Engineer: The target is a DUF952 domain-containing protein from Bacillales, with this sequence: MQDSIIYCMVPKTYWEKWMDKDHYLPRDYEQEGFIHATKGDELLEKVANRVYAQFDEELYVLVVDETKTTSEVKYEAAKDGLLYPHIYGPLNQEAIVDIKQMNRIDGQWRLGTSIR

The starting minibinder is: GPPPPSPADAARRRAKRIELARLIAELERLYRRLRAQGKPIAYQLKLLDSYQNQLVYLARRVRSEAEFERRYRDLREWVLEDIAYARRQLAAR

Structure prediction before any mutation:
Amino acid sequence: MQDSIIYCMVPKTYWEKWMDKDHYLPRDYEQEGFIHATKGDELLEKVANRVYAQFDEELYVLVVDETKTTSEVKYEAAKDGLLYPHIYGPLNQEAIVDIKQMNRIDGQWRLGTSIR
Amino acid sequence: GPPPPSPADAARRRAKRIELARLIAELERLYRRLRAQGKPIAYQLKLLDSYQNQLVYLARRVRSEAEFERRYRDLREWVLEDIAYARRQLAAR
């Protein structure tokens, strides 16, 4: 059975600005035109360690069911040759089925447990 | 914690940090060229910030030789990959 779960990482302080709204847009949305997401726990951790390696704020993971998104999800090739889901438009709150915290263990990000 | 690096290790680490600094500077120049072409680079600037912070961490906080070599290898690989990608994007126009 195919898992419909994709992940969006977001700093806790930025998420707090959006958590009570109908939708979510990341800080870079206006320039990019889509929301970056990642499929799979292992790839998520690799991306976190690349993009957020020495990030000193708490880092949350929006757990998204892509079958519930109102915006289109396209799987597009990244520079590593792998397909990554991109959400073309606002992310509706109903599609966010959980929120997890990333944990720093021995200097590395690891996917943690639900904060709900 | 692990002991500070020997003088020979310190010299080798300094050379590798200089190499990384040069690669990151090249990446920044390529991103400026993409921006001048009107291409969006918000994500690329996030990557650049991450790489700069990793270099600072490598220089100031990493004492273990094994950890230094692992972090150096990873950072170098990521920066080189992004340089190659940025050059391809510039060549496409």

Analyst: All structures and effects here are computed, not measured, with each outcome resting on a prediction model's score for the interface.

Engineer: The first trial edits the binder with P40N, S50Y and Y85N. What happens?

Analyst: The set is predicted to be strongly deleterious, and the model cannot place the binder reliably. In the starting design, S50 in helix 2 hydrogen-bonds to the backbone of target R50 and V51, where a tyrosine may be too bulky. But the edits also remove Y85, which rests on target K79, and loop residue P40, so the cause is unclear.

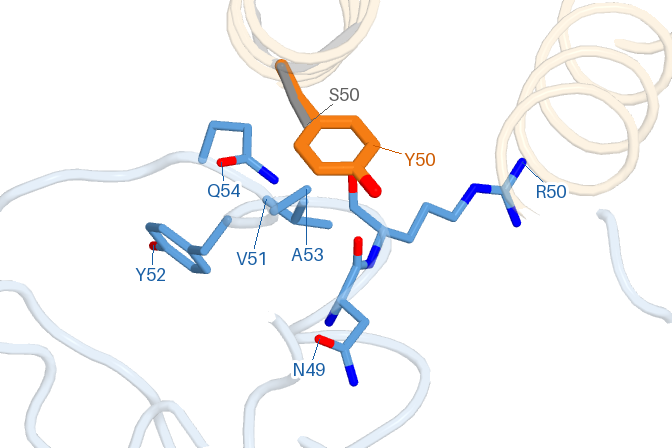
S50Y is laid onto the earlier pose near target R50 and V51, with the old side chain gray, the new one orange and target residues blue. In every panel, a dashed line is a polar contact in that particular model; a bond that most other predictions lack is treated as absent in the text.

Engineer: What about R22I, I41V, K46L and W78D?

Analyst: This variant is far inferior by the score and has no dependable pose. Binder R22 and I41 contribute little contact, whereas K46 forms a salt bridge with target D28 and a hydrogen bond to target Y52. W78 in helix 3 lies against target R50, a surface that aspartate could hardly cover. No edit can be blamed individually.

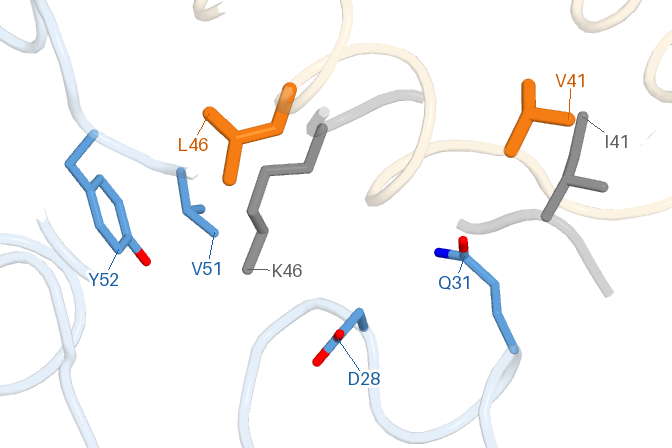
K46L and I41V are shown with target D28, Q31, V51 and Y52.

Engineer: And P40D, Y57L and Y85V?

Analyst: They are expected to reduce affinity sharply, leaving the binding mode uncertain. Binder Y57 and Y85 lie against target Q54 and K79 respectively, and smaller side chains may not reach them. P40D could also put an acid near target E32. The starting design remains the current lead.

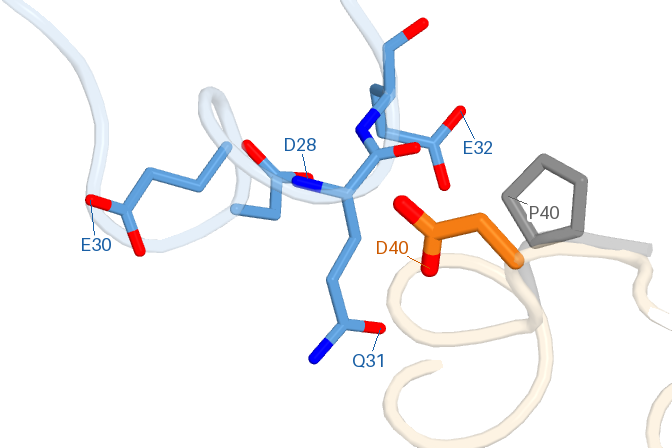
P40D is overlaid on the earlier pose beside target Q31 and E32.

Engineer: How do A42P, Q44E, D49E and Y57F fare?

Analyst: Together they are predicted to be beneficial and become the current lead. In the binder's loop, P42 touches target Q31 and E32, though the backbone hydrogen bonds from positions 42 and 43 to E32 disappear. F57 still meets target Q54, so that contact needs no hydroxyl, while E44 and E49 have no lasting partners. Binder K46, L47 and N53 gain contact with target Y52, R50 and Q54 respectively. Proline may stiffen the loop usefully, but the credit is shared.

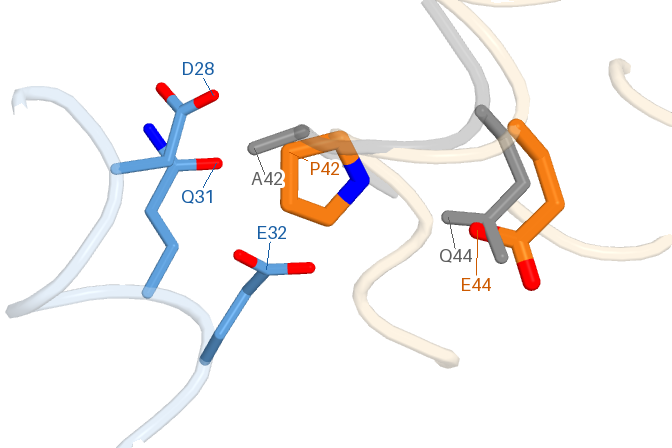
A42P and Q44E appear with target D28, Q31 and E32.

Engineer: What do K46R, F57W, R70W and E81Y do to that design?

Analyst: By the score they are much inferior, and no trustworthy complex emerges. E81Y removes helix 3's glutamate from its salt bridge with target R50. Binder positions 46 and 57 both grow at existing contacts, while R70 only grazes the target. Lost charge pairing and crowding are both plausible.

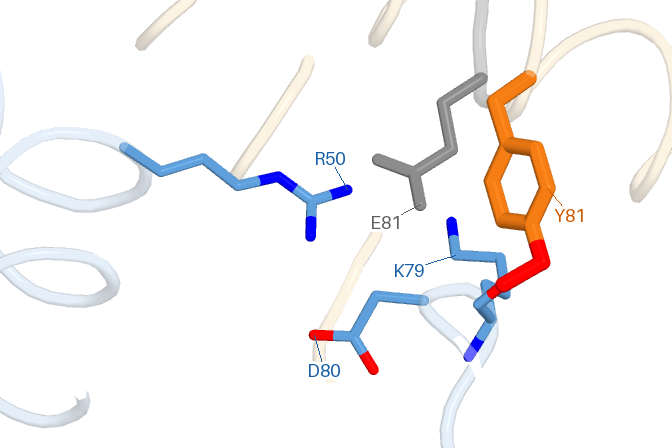
E81Y is shown beside target R50, K79 and D80.

Engineer: What about E81R alone?

Analyst: It is predicted to be severely deleterious, with no reliable placement. Replacing the partner of target R50 with another arginine probably turns attraction into repulsion, especially with target K79 nearby.

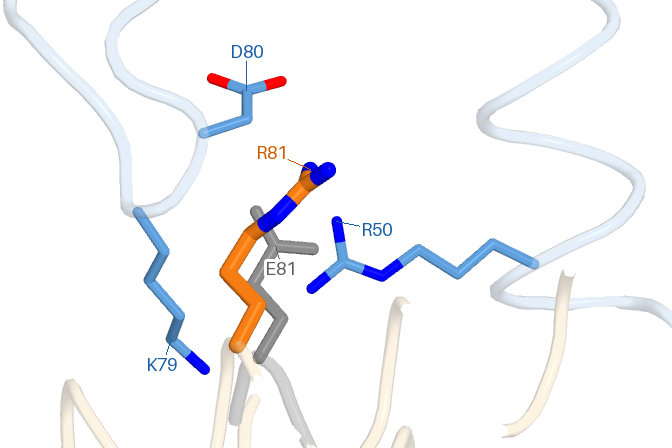
E81R is drawn with target R50, K79 and D80.

Engineer: And a serine there, E81S, with R71K?

Analyst: The pair is expected to reduce affinity, although a pose survives. Binder S81 loses the salt bridge to target R50, and K71 loses arginine's hydrogen bond to the backbone of target G107. Contacts from binder N53 and D82 also thin out. The milder penalty suggests that losing the charge at 81 costs less than reversing it.

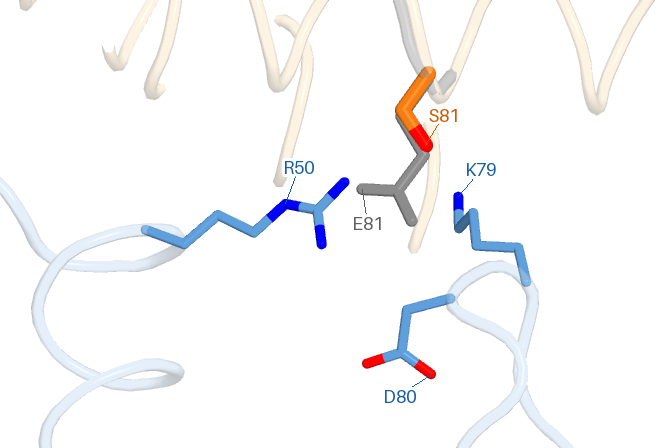
E81S appears near target R50, K79 and D80.

Engineer: What does A11E do?

Analyst: It is predicted to be neutral and is not kept. This helix 1 position has no persistent target contact with either side chain. Binder K46 loses some contact with target Y52, at no evident cost.

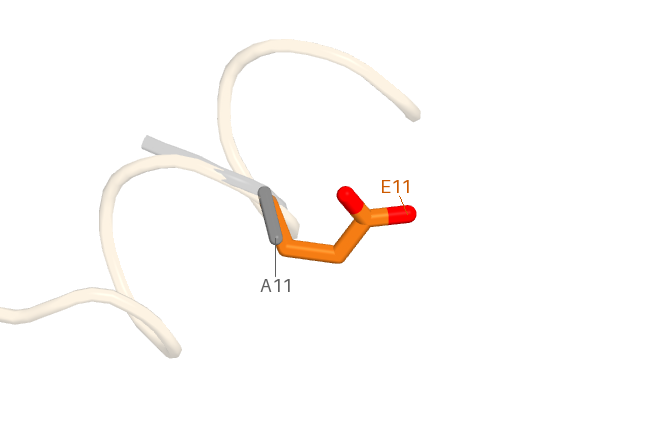
A11E is shown with no target residue close enough to draw.

Engineer: How about W78S?

Analyst: That is expected to reduce affinity greatly, and the model no longer settles on a pose. The binder's tryptophan lies against target N49 and R50. A broad aromatic ring suits arginine's long, flat-ended side chain, and serine probably cannot replace that surface, or any support the ring gives the binder's fold.

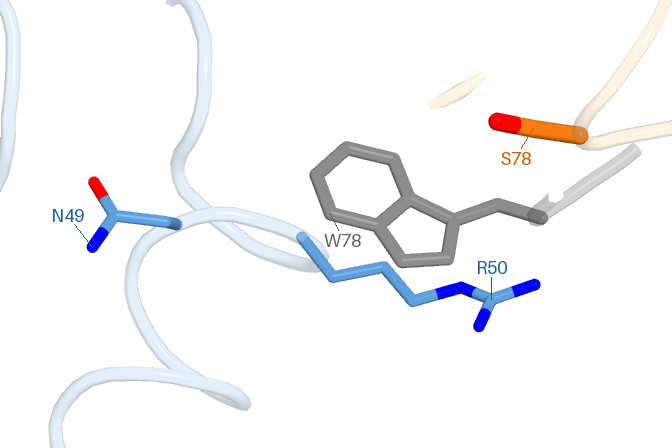
W78S is displayed with target N49 and R50.

Engineer: What comes of P42R, S50I, F57S and R71L?

Analyst: The combination is inferior by the score. Binder I50 still touches target V51 but has no hydroxyl for the hydrogen bonds to the target backbone. S57 only brushes target Q54, R42 keeps target Q31 but loses E32, and L71 gives up the bond to target G107. Binder K46 also leaves target V51 and Y52. A new hydrogen bond between binder Q54 and target Q54 apparently cannot compensate.

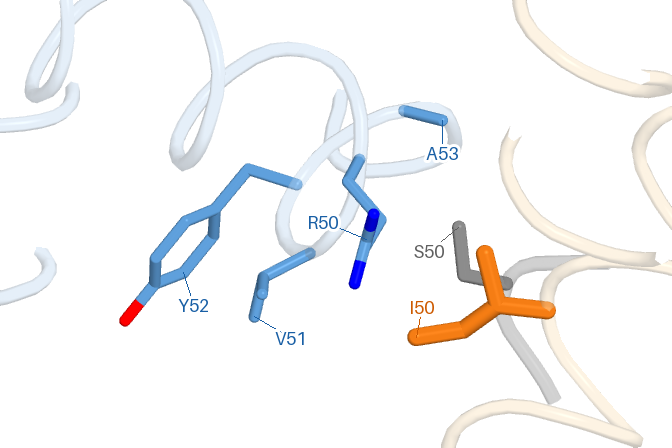
S50I is shown among target R50, V51, Y52 and A53.

Engineer: And Q37R with E69Q?

Analyst: These are predicted to be beneficial, so the current lead now includes both. Neither binder position, in helices 1 and 3 respectively, holds a target contact before or after. Binder P40 gains contact with target Q31 and K46 loses some with target Y52, which hardly explains the gain. Both edits make the binder more positive, so an indirect charge effect is possible.

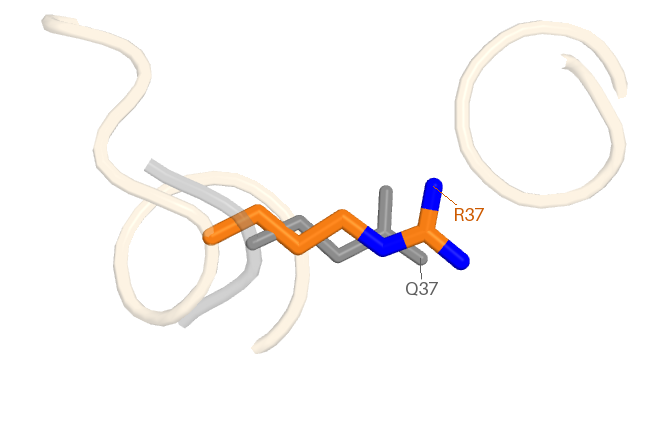
Q37R is pictured without any target residue in drawing range.

Engineer: What happens with K46R, Y51W, F57L and E81P?

Analyst: They are expected to reduce affinity drastically, with no credible docking. Binder Y51 hydrogen-bonds to target R50 and E81 forms a salt bridge with it, and the edits remove both the hydroxyl and the acid. Proline may also distort helix 3. The effects at binder 46 and 57 cannot be separated from these.

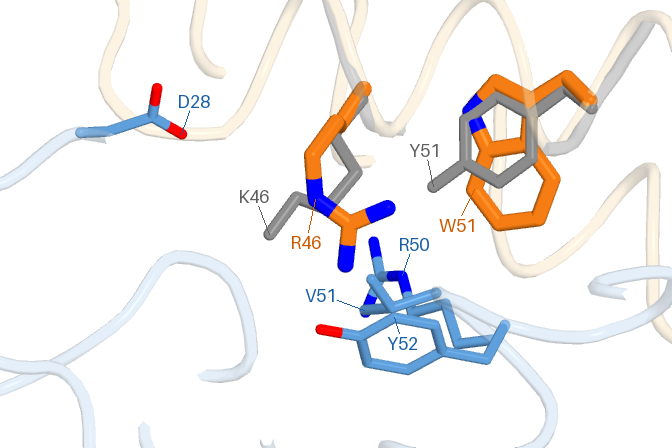
K46R and Y51W are superimposed on the earlier pose near target D28, R50, V51 and Y52.

Engineer: What about D82N?

Analyst: The predicted effect is heavily deleterious, and the pose becomes unreliable. Binder D82 in helix 3 forms salt bridges with target R50 and K79. Asparagine has nearly the same shape but no charge, so the charge is probably what this position needs.

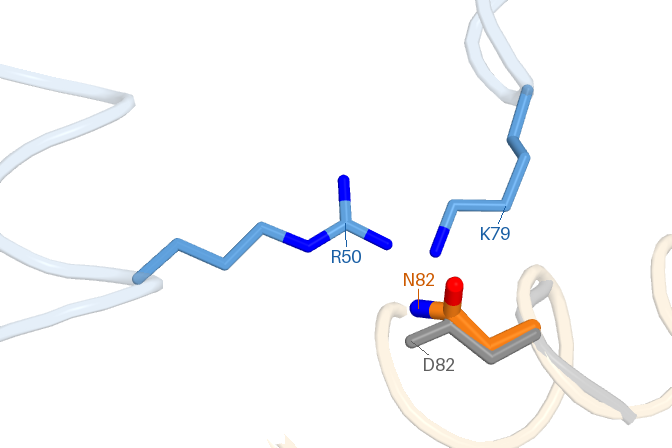
D82N is placed on the earlier pose with target R50 and K79.

Engineer: And K46L by itself?

Analyst: It is superior by the score and joins the current lead. By now binder K46 only rests against target V51, without its original polar bonds. Leucine keeps that contact, adds target D28, and plausibly suits the nonpolar valine better. Binder R35 gains a hydrogen bond to the backbone of target Q31 and Y43 regains its bond to target E32, while P40 and P42 lose contacts. So K46L alone is unlikely to explain the second trial's result.

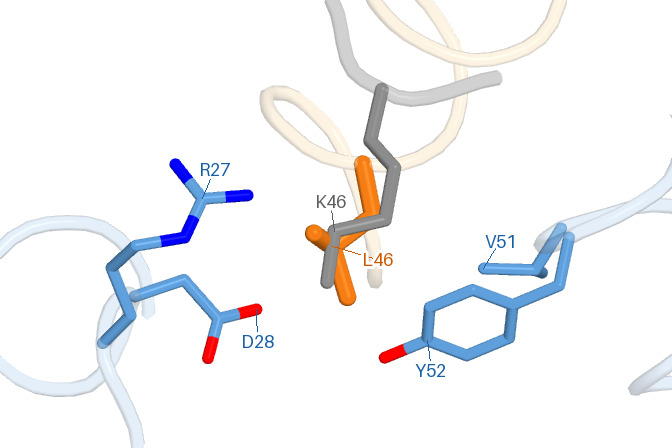
K46L is shown with target R27, D28, V51 and Y52.

Engineer: How do L47N, E49D and D82E turn out?

Analyst: They score as far inferior, with no convincing pose. D82E keeps the charge but lengthens the side chain, which may misalign it with target R50 and K79. E49D shortens an acid that now pairs with target R27, and L47N puts a polar group near target V51. Any of these could be responsible.

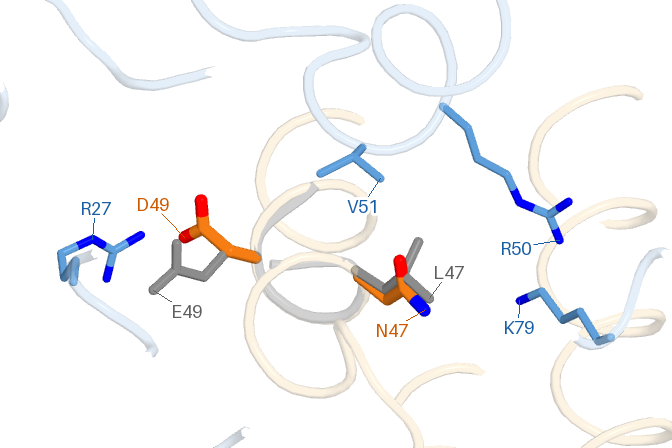
L47N and E49D are laid over the earlier pose near target R27, R50, V51 and K79.

Engineer: What about E49W and F57H?

Analyst: A large drop in affinity is expected, though the complex still has a pose. Binder W49 trades the salt bridge with target R27 for contact with target F55, and H57 stays against target Q54. Binder L45 gains target Q31 while L46 loses target D28. These shifts do not clearly explain so large a penalty, though tryptophan's bulk or histidine's polarity may contribute.

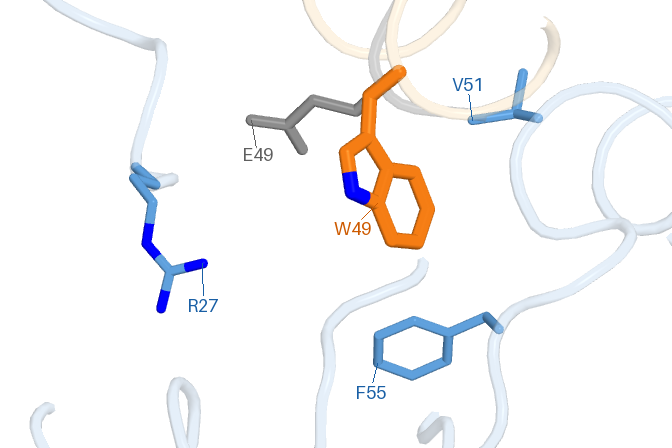
E49W appears with target R27, V51 and F55.

Engineer: And A11G, E44A and E49Q?

Analyst: This set is expected to enhance affinity and becomes the current lead. Binder Q49 loses the salt bridge with target R27, so that pairing appears dispensable. Binder A44 and Y43 no longer hydrogen-bond to target E32, and G11 stays clear of the target. The loop gains new neighbours, with P40 meeting target F34 and E76, and P42 meeting target A78. Removing acids near this acidic region may help it settle, but no edit is isolated.

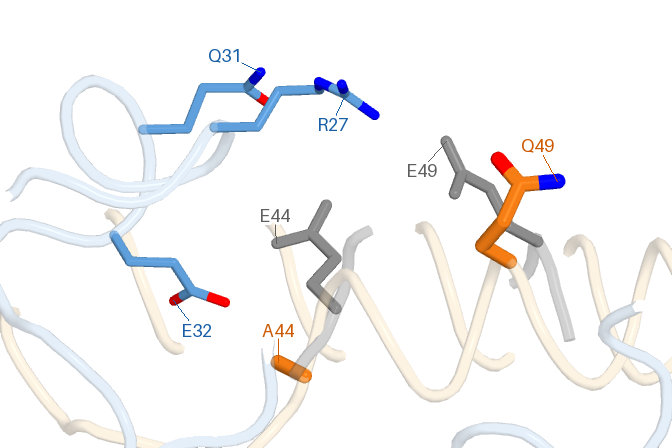
E44A and E49Q are drawn with target R27, Q31 and E32.

Engineer: Which design is best overall?

Analyst: That last one, which is far superior to the start by the score and has a confidently predicted interface. It carries A11G, Q37R, A42P, Q44A, K46L, D49Q, Y57F and E69Q, giving this sequence: GPPPPSPADAGRRRAKRIELARLIAELERLYRRLRARGKPIPYALLLLQSYQNQLVFLARRVRSEAEFQRRYRDLREWVLEDIAYARRQLAAR

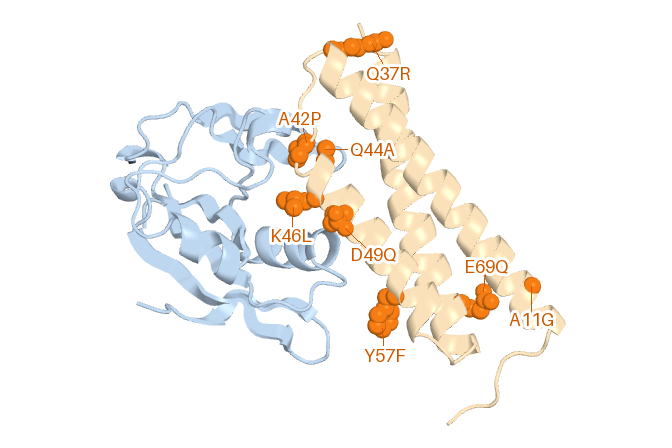
The whole final complex shows the target in pale blue and the binder in pale orange, with side chains that differ from the start as orange spheres.

Engineer: What does this target want from a binder?

Analyst: The predictions favor surrounding target R50 with acids at binder 81 and 82, a large aromatic at 78 and a hydrogen-bonding tyrosine at 51. Binder D82 also pairs with target K79, which Y85 covers. Single edits support E81, D82 and W78, along with leucine at 46 against target V51.

With less direct evidence, they favor a small hydroxyl at binder 50 for the target backbone, nonpolar L47 beside it, and phenylalanine at 57 against target Q54. In the loop, binder P40 and P42 supply nonpolar contact, while Y43 lies against target H36, V47, V51 and Y84 and hydrogen-bonds to target T38.

They disfavor reversing the charge at binder 81, neutralizing 82 or cutting 78 down to serine. Bulky residues at binder 49 and 50 also look risky, though those appear only alongside other edits.